Substitutions in a minibinder against a Vibrio TraR/DksA regulator

The target is a TraR/DksA family transcriptional regulator from Vibrio ishigakensis.

Target sequence: MTMRAHPDAELMSTEVETISNSLLSLKEEIDAQNSVHLANAMKKYDCSLTDFADAASQSEQSYKSLILLNNNKEKLRLVERAIAKLKKGTYGVSELTGMPIPFERLKLVPWATTCIND

Starting binder sequence: DEEEEEEDEIEELRDILSEILDILLEILARLRKLKRKFERDPKNKKGNDEALKIIQEAIEIVIQFLIYFFIMYIRLDKASN

Predicted starting complex, target first:
């Protein structure tokens, strides 16, 4: 399983390695965050907190955790698509134009699929 | 290609689960907004108290569905990697 850029991309092997490590690290971070967010969404207070105000507080905490999960599902999908491109050897060119995406953009936004001016 | 078609079908399921999650979160946001409206100005106290109980029960049910669908979404993501 080798990480490689598209033949038409303008990325050096060291730049591909930097991007690959960044994407893999980000994926691990998101997976860990989602485990915590899911656990927090499922958390319940014990029965000593049984009035209406306690139920409302629990549902507010669950809501906040579910929002974080939802935001992360979109980011994770983008990150995994970028990793799949690296495994396939199609990473680093615009999906709209086929032109190389600059390393300076991919360094900051490794899941980018287009150039800024596309 | 049979493998490529299977991946497209898995992506379709992921899209459906994502849409369900988005819709349920929107419904939850609307319920929370309505709850705050009743809490802020309870002009008919007895009727408002019953409406607040119903809204809170609906919120808890929607949260449970969201949890189940997020578990399904995560399971699908792990199965496709």
């Amino acid at each position: 399983m080798t990480m490689r850029a598209h033949p038409d991309a303008e990325l050096m092997s060291t730049e591909v390695e930097t991007i690959s490590n960044s994407l893999l690290s980000l994926k691990e971070e998101i997976d860990a965050q989602n485990s915590v967010h899911l656990a927090n969404a499922m958390k319940k207070y014990d029965c000593s907190l049984t009035d209406f105000a306690d139920a409302a507080s629990q549902s507010e905490q669950s809501y906040k955790s579910l929002i974080l999960l939802n935001n992360n599902k979109e980011k994770l999908r983008l990150v995994e698509r970028a990793i799949a491109k690296l495994k396939k050897g199609t990473y680093g060119v615009s999906e709209l134009t086929g032109m190389p995406i600059p390393f300076e953009r991919l360094k900051l936004v490794p899941w980018a699929t287009t150039c800024i001016n596309d | 290609d049979e493998e490529e078609e299977e991946e497209d079908e898995i992506e379709e399921l992921r899209d459906i689960l994502s849409e369900i999650l988005d819709i349920l979160l929107e419904i939850l946001a609307r319920l929370r907004k309505l709850k705050r409206k009743f809490e802020r100005d309870p002009k008919n106290k007895k009727g408002n108290d019953e409406a607040l109980k119903i809204i809170q029960e609906a919120i808890e049910i929607v949260i449970q569905f969201l949890i189940y669908f997020f578990i399904m979404y995560i399971r699908l993501d792990k199965a496709s990697n």

All structures and binding outcomes described here are computed predictions, not measurements.

1. The first design changes the binder's isoleucine 54 to aspartate, at a position in helix 2 with no stable contact to the target. The substitution is expected to help, and this design becomes the current lead. Asp54 makes no lasting contact either. Elsewhere, the binder's Tyr73 gains a hydrogen bond to the backbone of target Lys73, while its Gln56 loses contact with target Phe52. Any benefit is presumably indirect, and the contacts do not settle its cause.

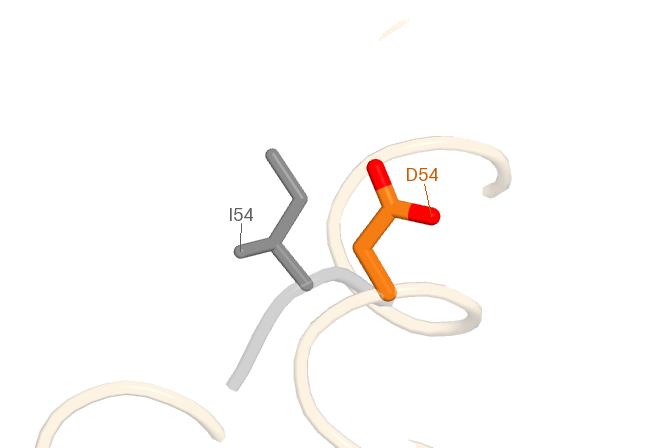
Isoleucine 54 to aspartate, with the old side chain in gray and the new in orange; target residues, blue in these close-ups, are too distant to appear. The close-ups each come from a single predicted structure, whose polar contacts are dashed; the discussion ignores those that don't recur across predictions.

2. Next the binder's tyrosine 73 goes to glutamine. The tyrosine lies against target Lys73 and hydrogen bonds to its backbone. Computed binding is essentially unchanged, so the current lead stands. Glutamine only grazes the lysine, which suggests that neither the ring nor its hydrogen bond contributes much.

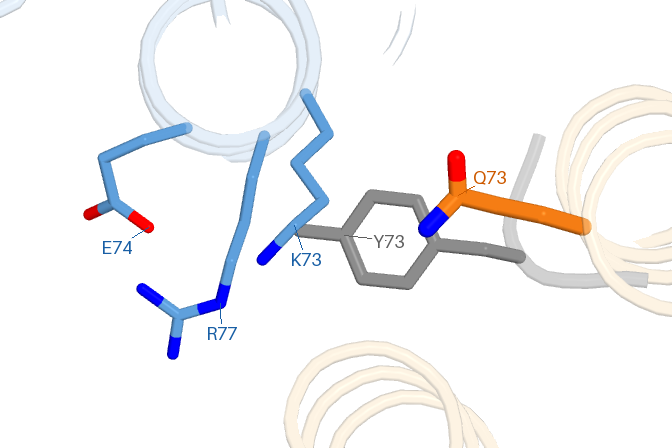
Tyrosine 73 to glutamine, with target Lys73, Glu74 and Arg77.

3. Here we change phenylalanine 70 to arginine in helix 2, where the ring rests on target Leu66, Leu69 and Asn70. The design is a poorer predicted binder and is dropped. Of those partners, arginine keeps only Leu69. A flexible, charged side chain is probably a poor replacement for a broad nonpolar face on this leucine-rich surface.

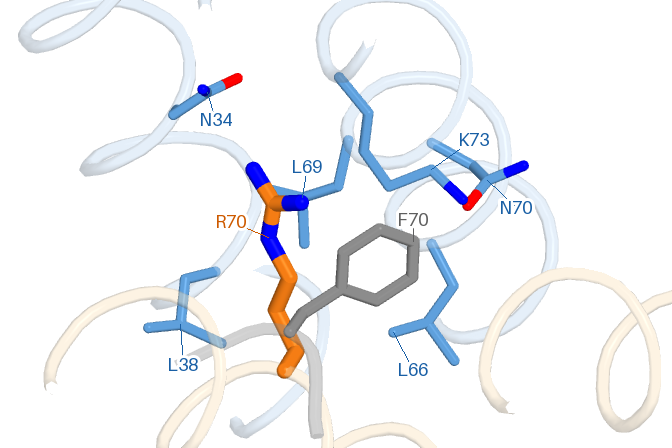
Phenylalanine 70 to arginine, with target residues including Leu66, Leu69 and Asn70.

4. The binder's Gln56 hydrogen bonds to target Ser59, and this design changes that glutamine 56 to glutamate. Computed binding goes down. Glu56 finds no stable partner, and the binder's Ile63 also loses Ser59, although several helix 2 residues pick up target Tyr45. Glutamate has nearly the same shape but is charged and cannot donate a hydrogen bond, so the neutral amide seems to be what suits this spot.

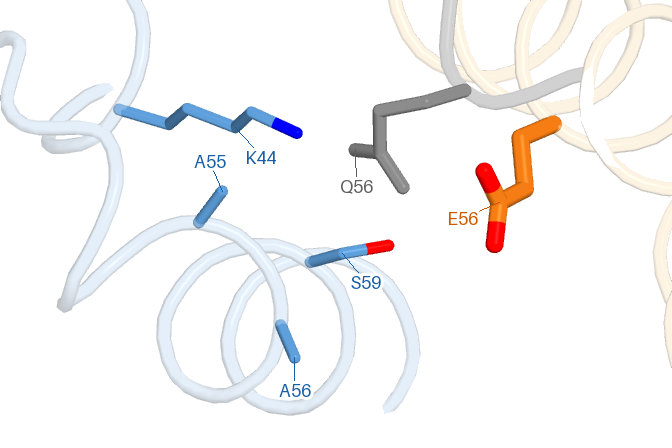
Glutamine 56 to glutamate, with target Lys44, Ala55, Ala56 and Ser59.

5. In helix 1, we change leucine 28 to methionine. The leucine sits against the ring of target Tyr63. The prediction shows no real difference, and leucine stays. Methionine makes the same contact, so either nonpolar side chain appears able to cover the tyrosine.

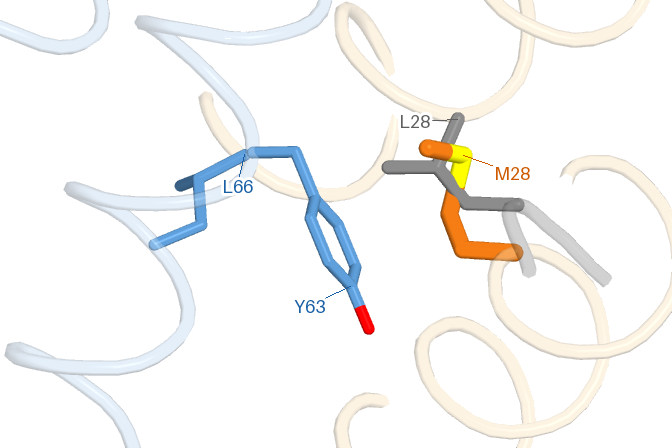
Leucine 28 to methionine, with target Tyr63 and Leu66.

6. Near the binder's N-terminus, glutamate 4 to arginine reverses the charge of a residue with no consistent target contact. The design comes out level with the current lead and is not kept. Arg4 also fails to engage the target, which probably explains why its charge matters so little.

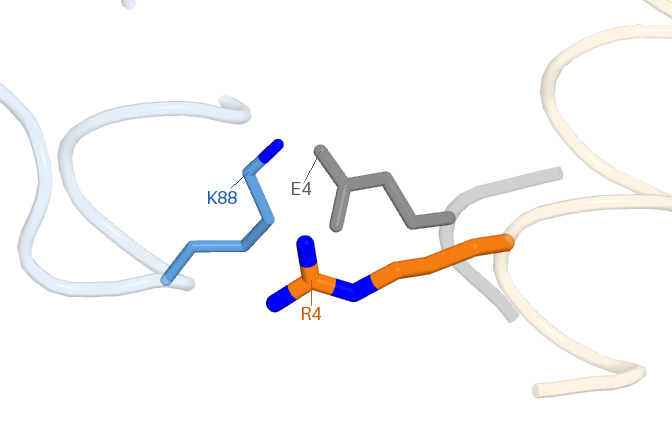
Glutamate 4 to arginine, with target Lys88.

7. Changing isoleucine 59 to alanine trims a helix 2 side chain that just brushes target Ser59. Computed binding holds steady, and the current lead is retained. Alanine no longer reaches the target, so that glancing contact was apparently worth little.

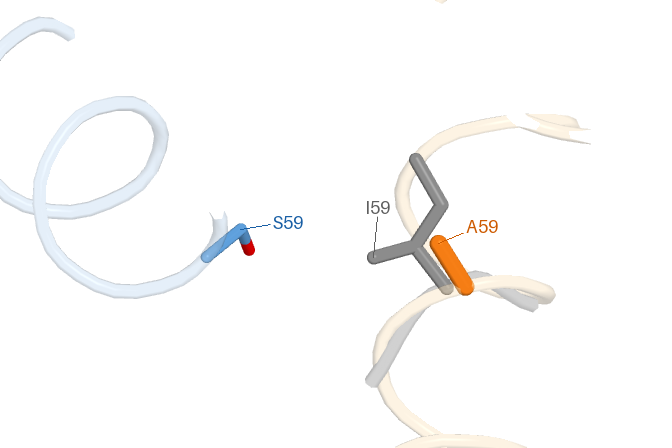
Isoleucine 59 to alanine, with target Ser59.

8. This design changes the binder's glutamate 4 to lysine, again replacing an acid that has no regular partner on the target. The result is a tie in the prediction, and glutamate remains. Lys4 makes no stable contact, and a new one between the binder's Glu7 and target Lys88 brings no evident gain.

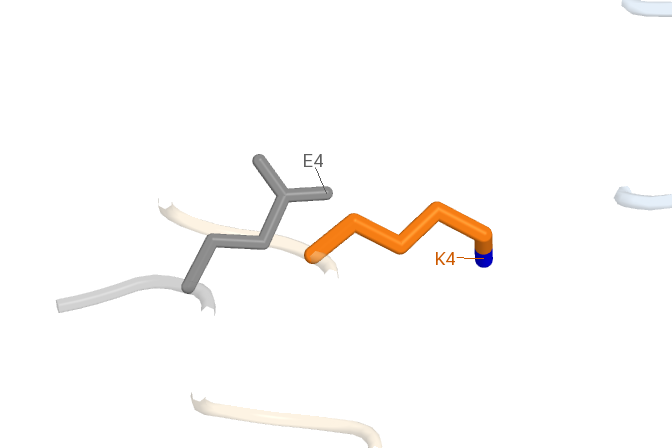
Glutamate 4 to lysine, with the old binder overlaid on the new pose and no target residue near enough to show.

9. In helix 2, glutamine 64 to glycine removes a side chain that has no persistent contact with the target. Predicted binding is about the same, and the substitution is not adopted. Gly64 makes no contact either. Glycine generally destabilizes helices, but no such cost is apparent in this result.

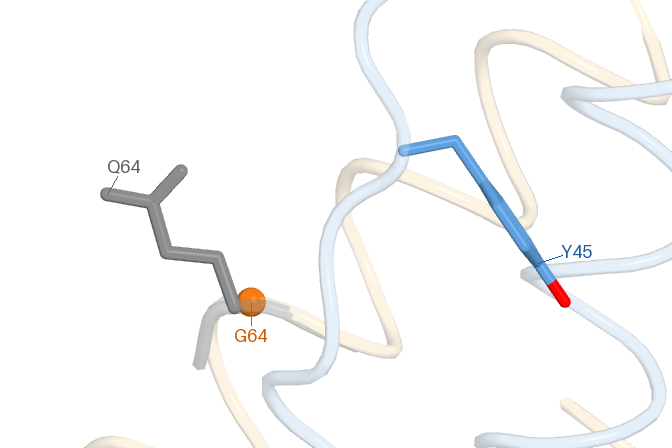
Glutamine 64 to glycine, with target Tyr45.

10. We now change the binder's phenylalanine 70 to isoleucine, putting a branched aliphatic group where the ring meets target Leu66, Leu69 and Asn70. The design comes out far behind in the prediction. Isoleucine holds on to Leu69 alone, and the binder's Ile67 loses target Ala41. Being hydrophobic is evidently not enough; the shorter side chain probably cannot span the surface that the ring covers.

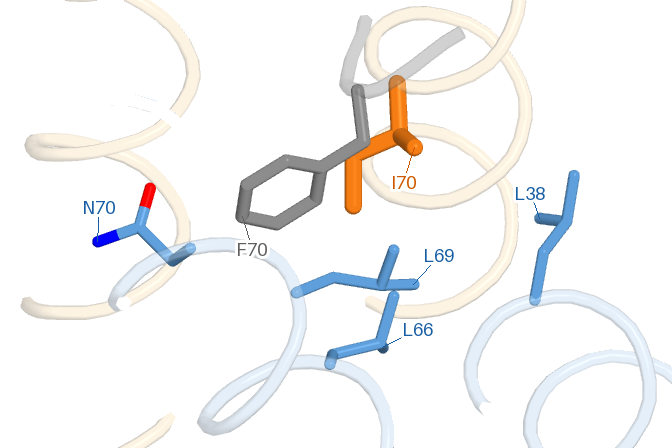
Phenylalanine 70 to isoleucine, with target Leu38, Leu66, Leu69 and Asn70.

11. The binder's Arg32 forms a salt bridge with target Glu60 and leans on target Tyr63. Changing arginine 32 to glutamine is expected to hurt, so arginine stays. Glutamine only skims Ser59, Glu60 and Tyr63 on the target. Shorter and neutral, it gives up the ion pair and the packing together, and either loss could account for the drop.

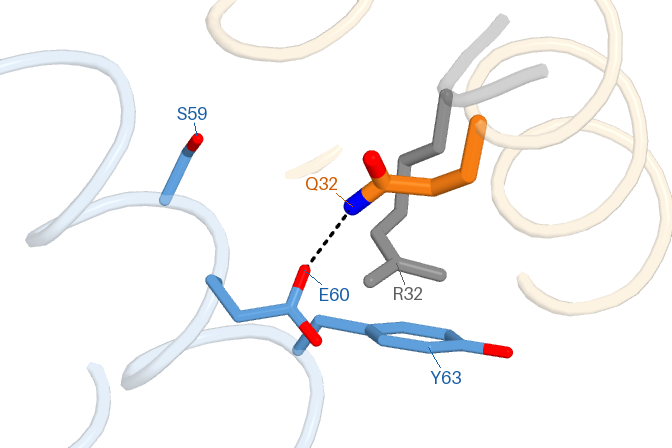
Arginine 32 to glutamine, with target Ser59, Glu60 and Tyr63.

12. At the binder's C-terminus we change asparagine 81 to glutamine. In the current lead, the asparagine lightly touches target Lys27, Glu80 and Lys87. Computed binding hardly moves, and the design is set aside. Glutamine keeps faint contact with the lysines, as one might expect of a similar amide at a loosely held chain end.

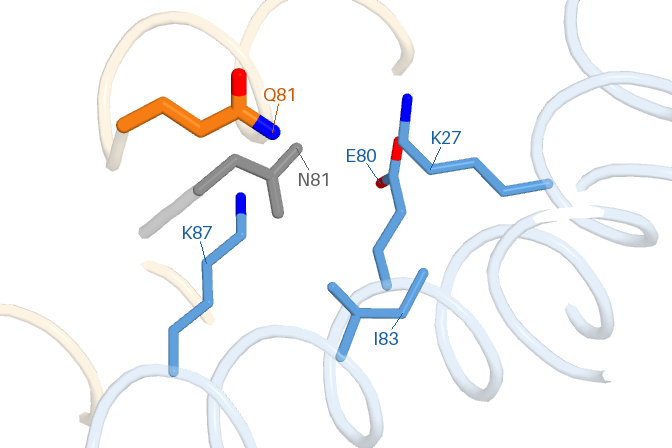
Asparagine 81 to glutamine, with target Lys27, Glu80, Ile83 and Lys87.

13. This design changes the binder's phenylalanine 70 to leucine, again at the ring that covers target Leu66, Leu69 and Asn70. It is a much poorer predicted binder. Leu70 reaches both target leucines but misses Asn70. Taken with isoleucine and arginine, this suggests that the site depends on the ring's size and flat shape. The contacts do not explain why arginine costs less than either aliphatic residue.

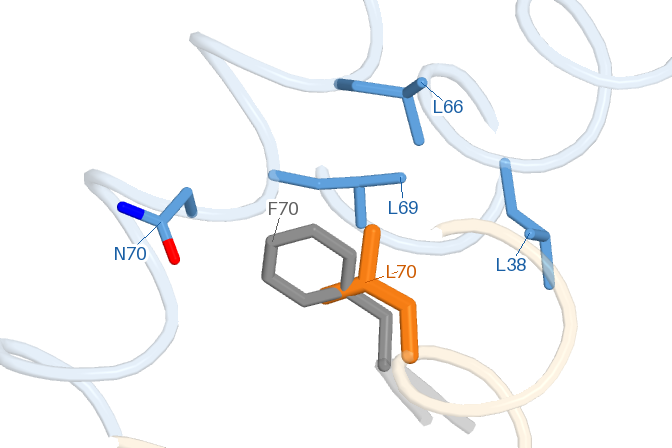
Phenylalanine 70 to leucine, with target Leu38, Leu66, Leu69 and Asn70.

14. In helix 1, we change arginine 14 to lysine. The arginine lies against target Arg77, bringing positive groups together. The design comes out ahead in the prediction and becomes the current lead, carrying both Asp54 and Lys14. The lysine leaves Arg77 and forms a salt bridge with target Glu80, while the binder's Phe70 adds contact with target Lys73. Trading a like-charged neighbor for an oppositely charged one is the likely benefit, though other contacts shift too.

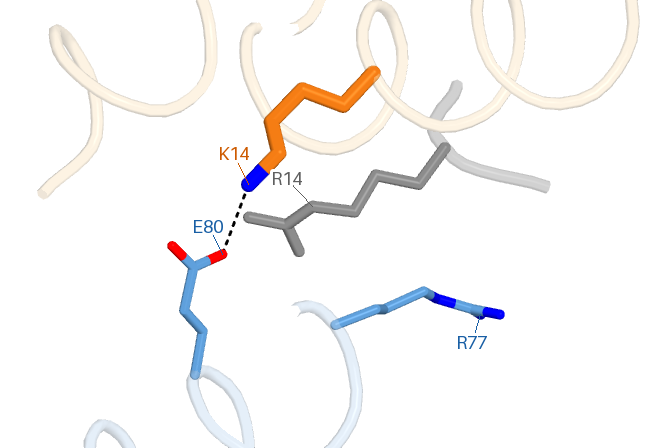
Arginine 14 to lysine, with target Arg77 and Glu80.

15. Changing the binder's valine 62 to threonine adds polarity at a helix 2 position with no stable target contact. Predicted binding is comparable to that of the current lead, which stays. Thr62 has no target partner either. The binder's Phe70 loses its contact with target Lys73 without noticeable cost, so that contact is probably minor.

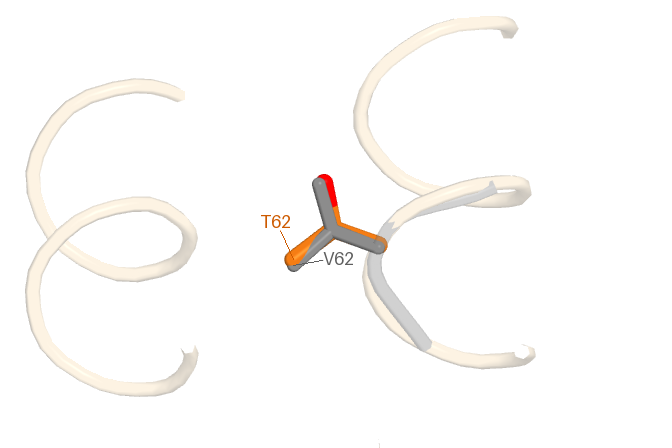
Valine 62 to threonine, with no target residue close enough to show.

16. Next comes phenylalanine 70 to glutamate. In the current lead, this binder ring contacts target Leu66, Leu69, Asn70 and Lys73. Computed binding goes down sharply. The variant cannot be placed on the target with confidence, so no new contacts can be assigned. Losing the ring and setting a carboxylate against leucines would plausibly be costly, even with a lysine nearby.

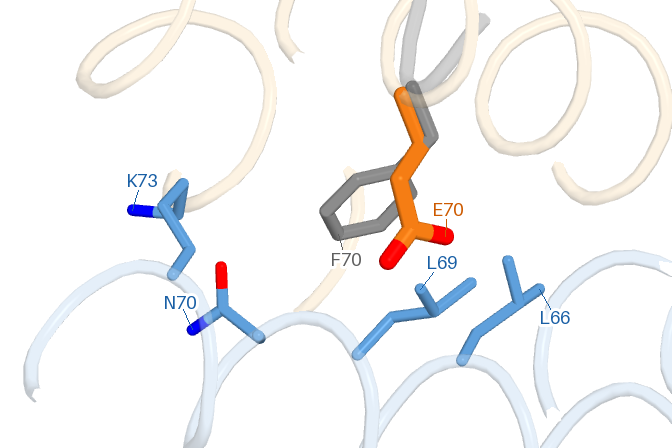
Phenylalanine 70 to glutamate, overlaid on the earlier design's pose, with target Leu66, Leu69, Asn70 and Lys73.

17. In helix 1, leucine 21 to tyrosine enlarges a residue that rests against target Lys73. The design falls behind in the prediction and is dropped. Tyr21 keeps Lys73, adds target Asn70 and hydrogen bonds to the backbone of target Leu66. However, the binder's Phe70 loses Leu66, its Asp22 loses a hydrogen bond to Asn70, and its Lys14 loses the salt bridge to Glu80. The bulkier side chain seems to make its contacts at the expense of more useful ones.

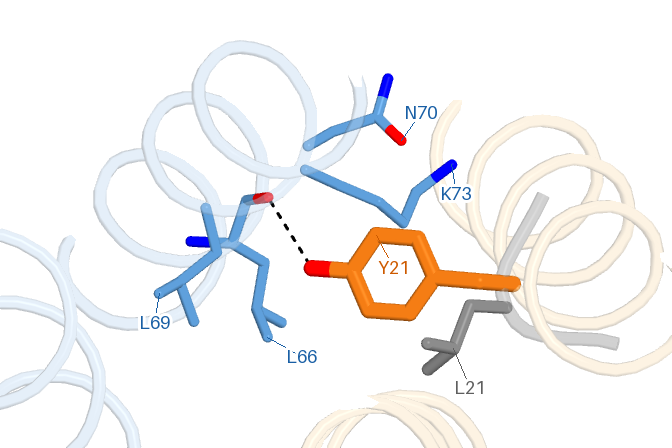
Leucine 21 to tyrosine, with target Leu66, Leu69, Asn70 and Lys73.

18. Here we change the binder's isoleucine 71 to alanine, shortening a side chain that sits on target Leu38. Computed binding is little changed, and isoleucine is kept. Alanine makes only slight contact with Leu38, so this hydrophobic contact appears dispensable, unlike those of neighboring Phe70.

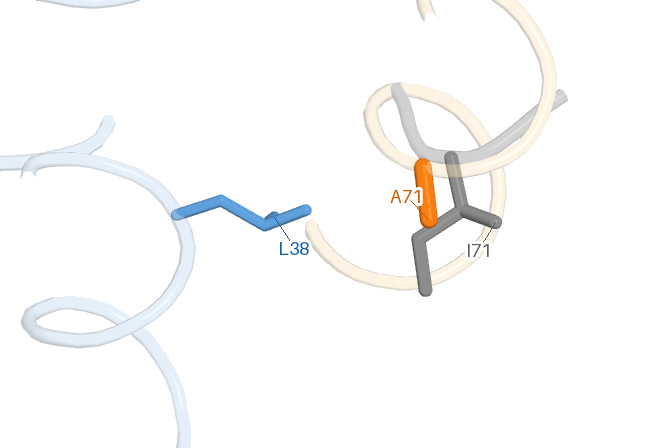
Isoleucine 71 to alanine, with target Leu38.

The best design overall is design 14, which combines isoleucine 54 to aspartate with arginine 14 to lysine. It is a much better predicted binder than the starting sequence, and its interface is modelled with confidence.

Final binder sequence: DEEEEEEDEIEELKDILSEILDILLEILARLRKLKRKFERDPKNKKGNDEALKDIQEAIEIVIQFLIYFFIMYIRLDKASN

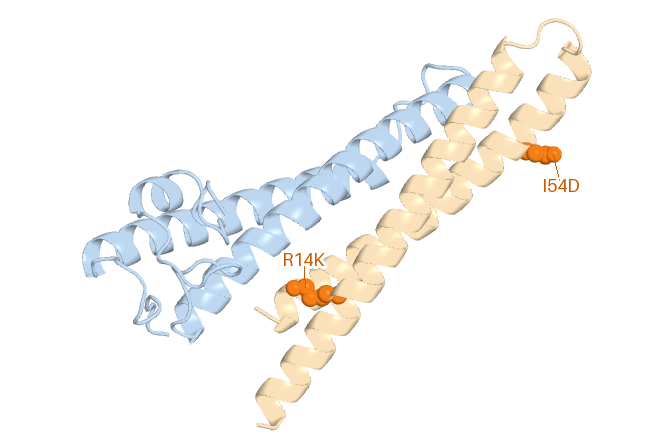
The final complex, with the target in pale blue, the binder in pale orange and the substituted side chains Lys14 and Asp54 as orange spheres.

For this target, the predictions favor a hydrophobic core flanked by well-matched polar contacts. The binder's Phe70 is the most sensitive position tested, and its aromatic ring over target Leu66, Leu69 and Asn70 outperforms every aliphatic or charged replacement tried. Beside it, position 21 prefers leucine to the bulkier tyrosine, while position 28 accepts leucine or methionine against target Tyr63. The binder's Ile63, Leu66 and Ile67 extend the nonpolar face, and its Ser18 and Asp22 bond to target Lys73, though none of these was varied.

Around that core, the predictions favor arginine at binder position 32 for target Glu60 and Tyr63, a neutral amide at 56 for target Ser59, and lysine at 14 for target Glu80. Aspartate at 54 is also favored, for reasons that remain unclear. Binder positions 4, 59, 62, 64, 71, 73 and 81 tolerate the substitutions tried. The changes to avoid are removing the ring at 70, crowding it from 21, shortening and neutralizing Arg32, and placing an acid at 56.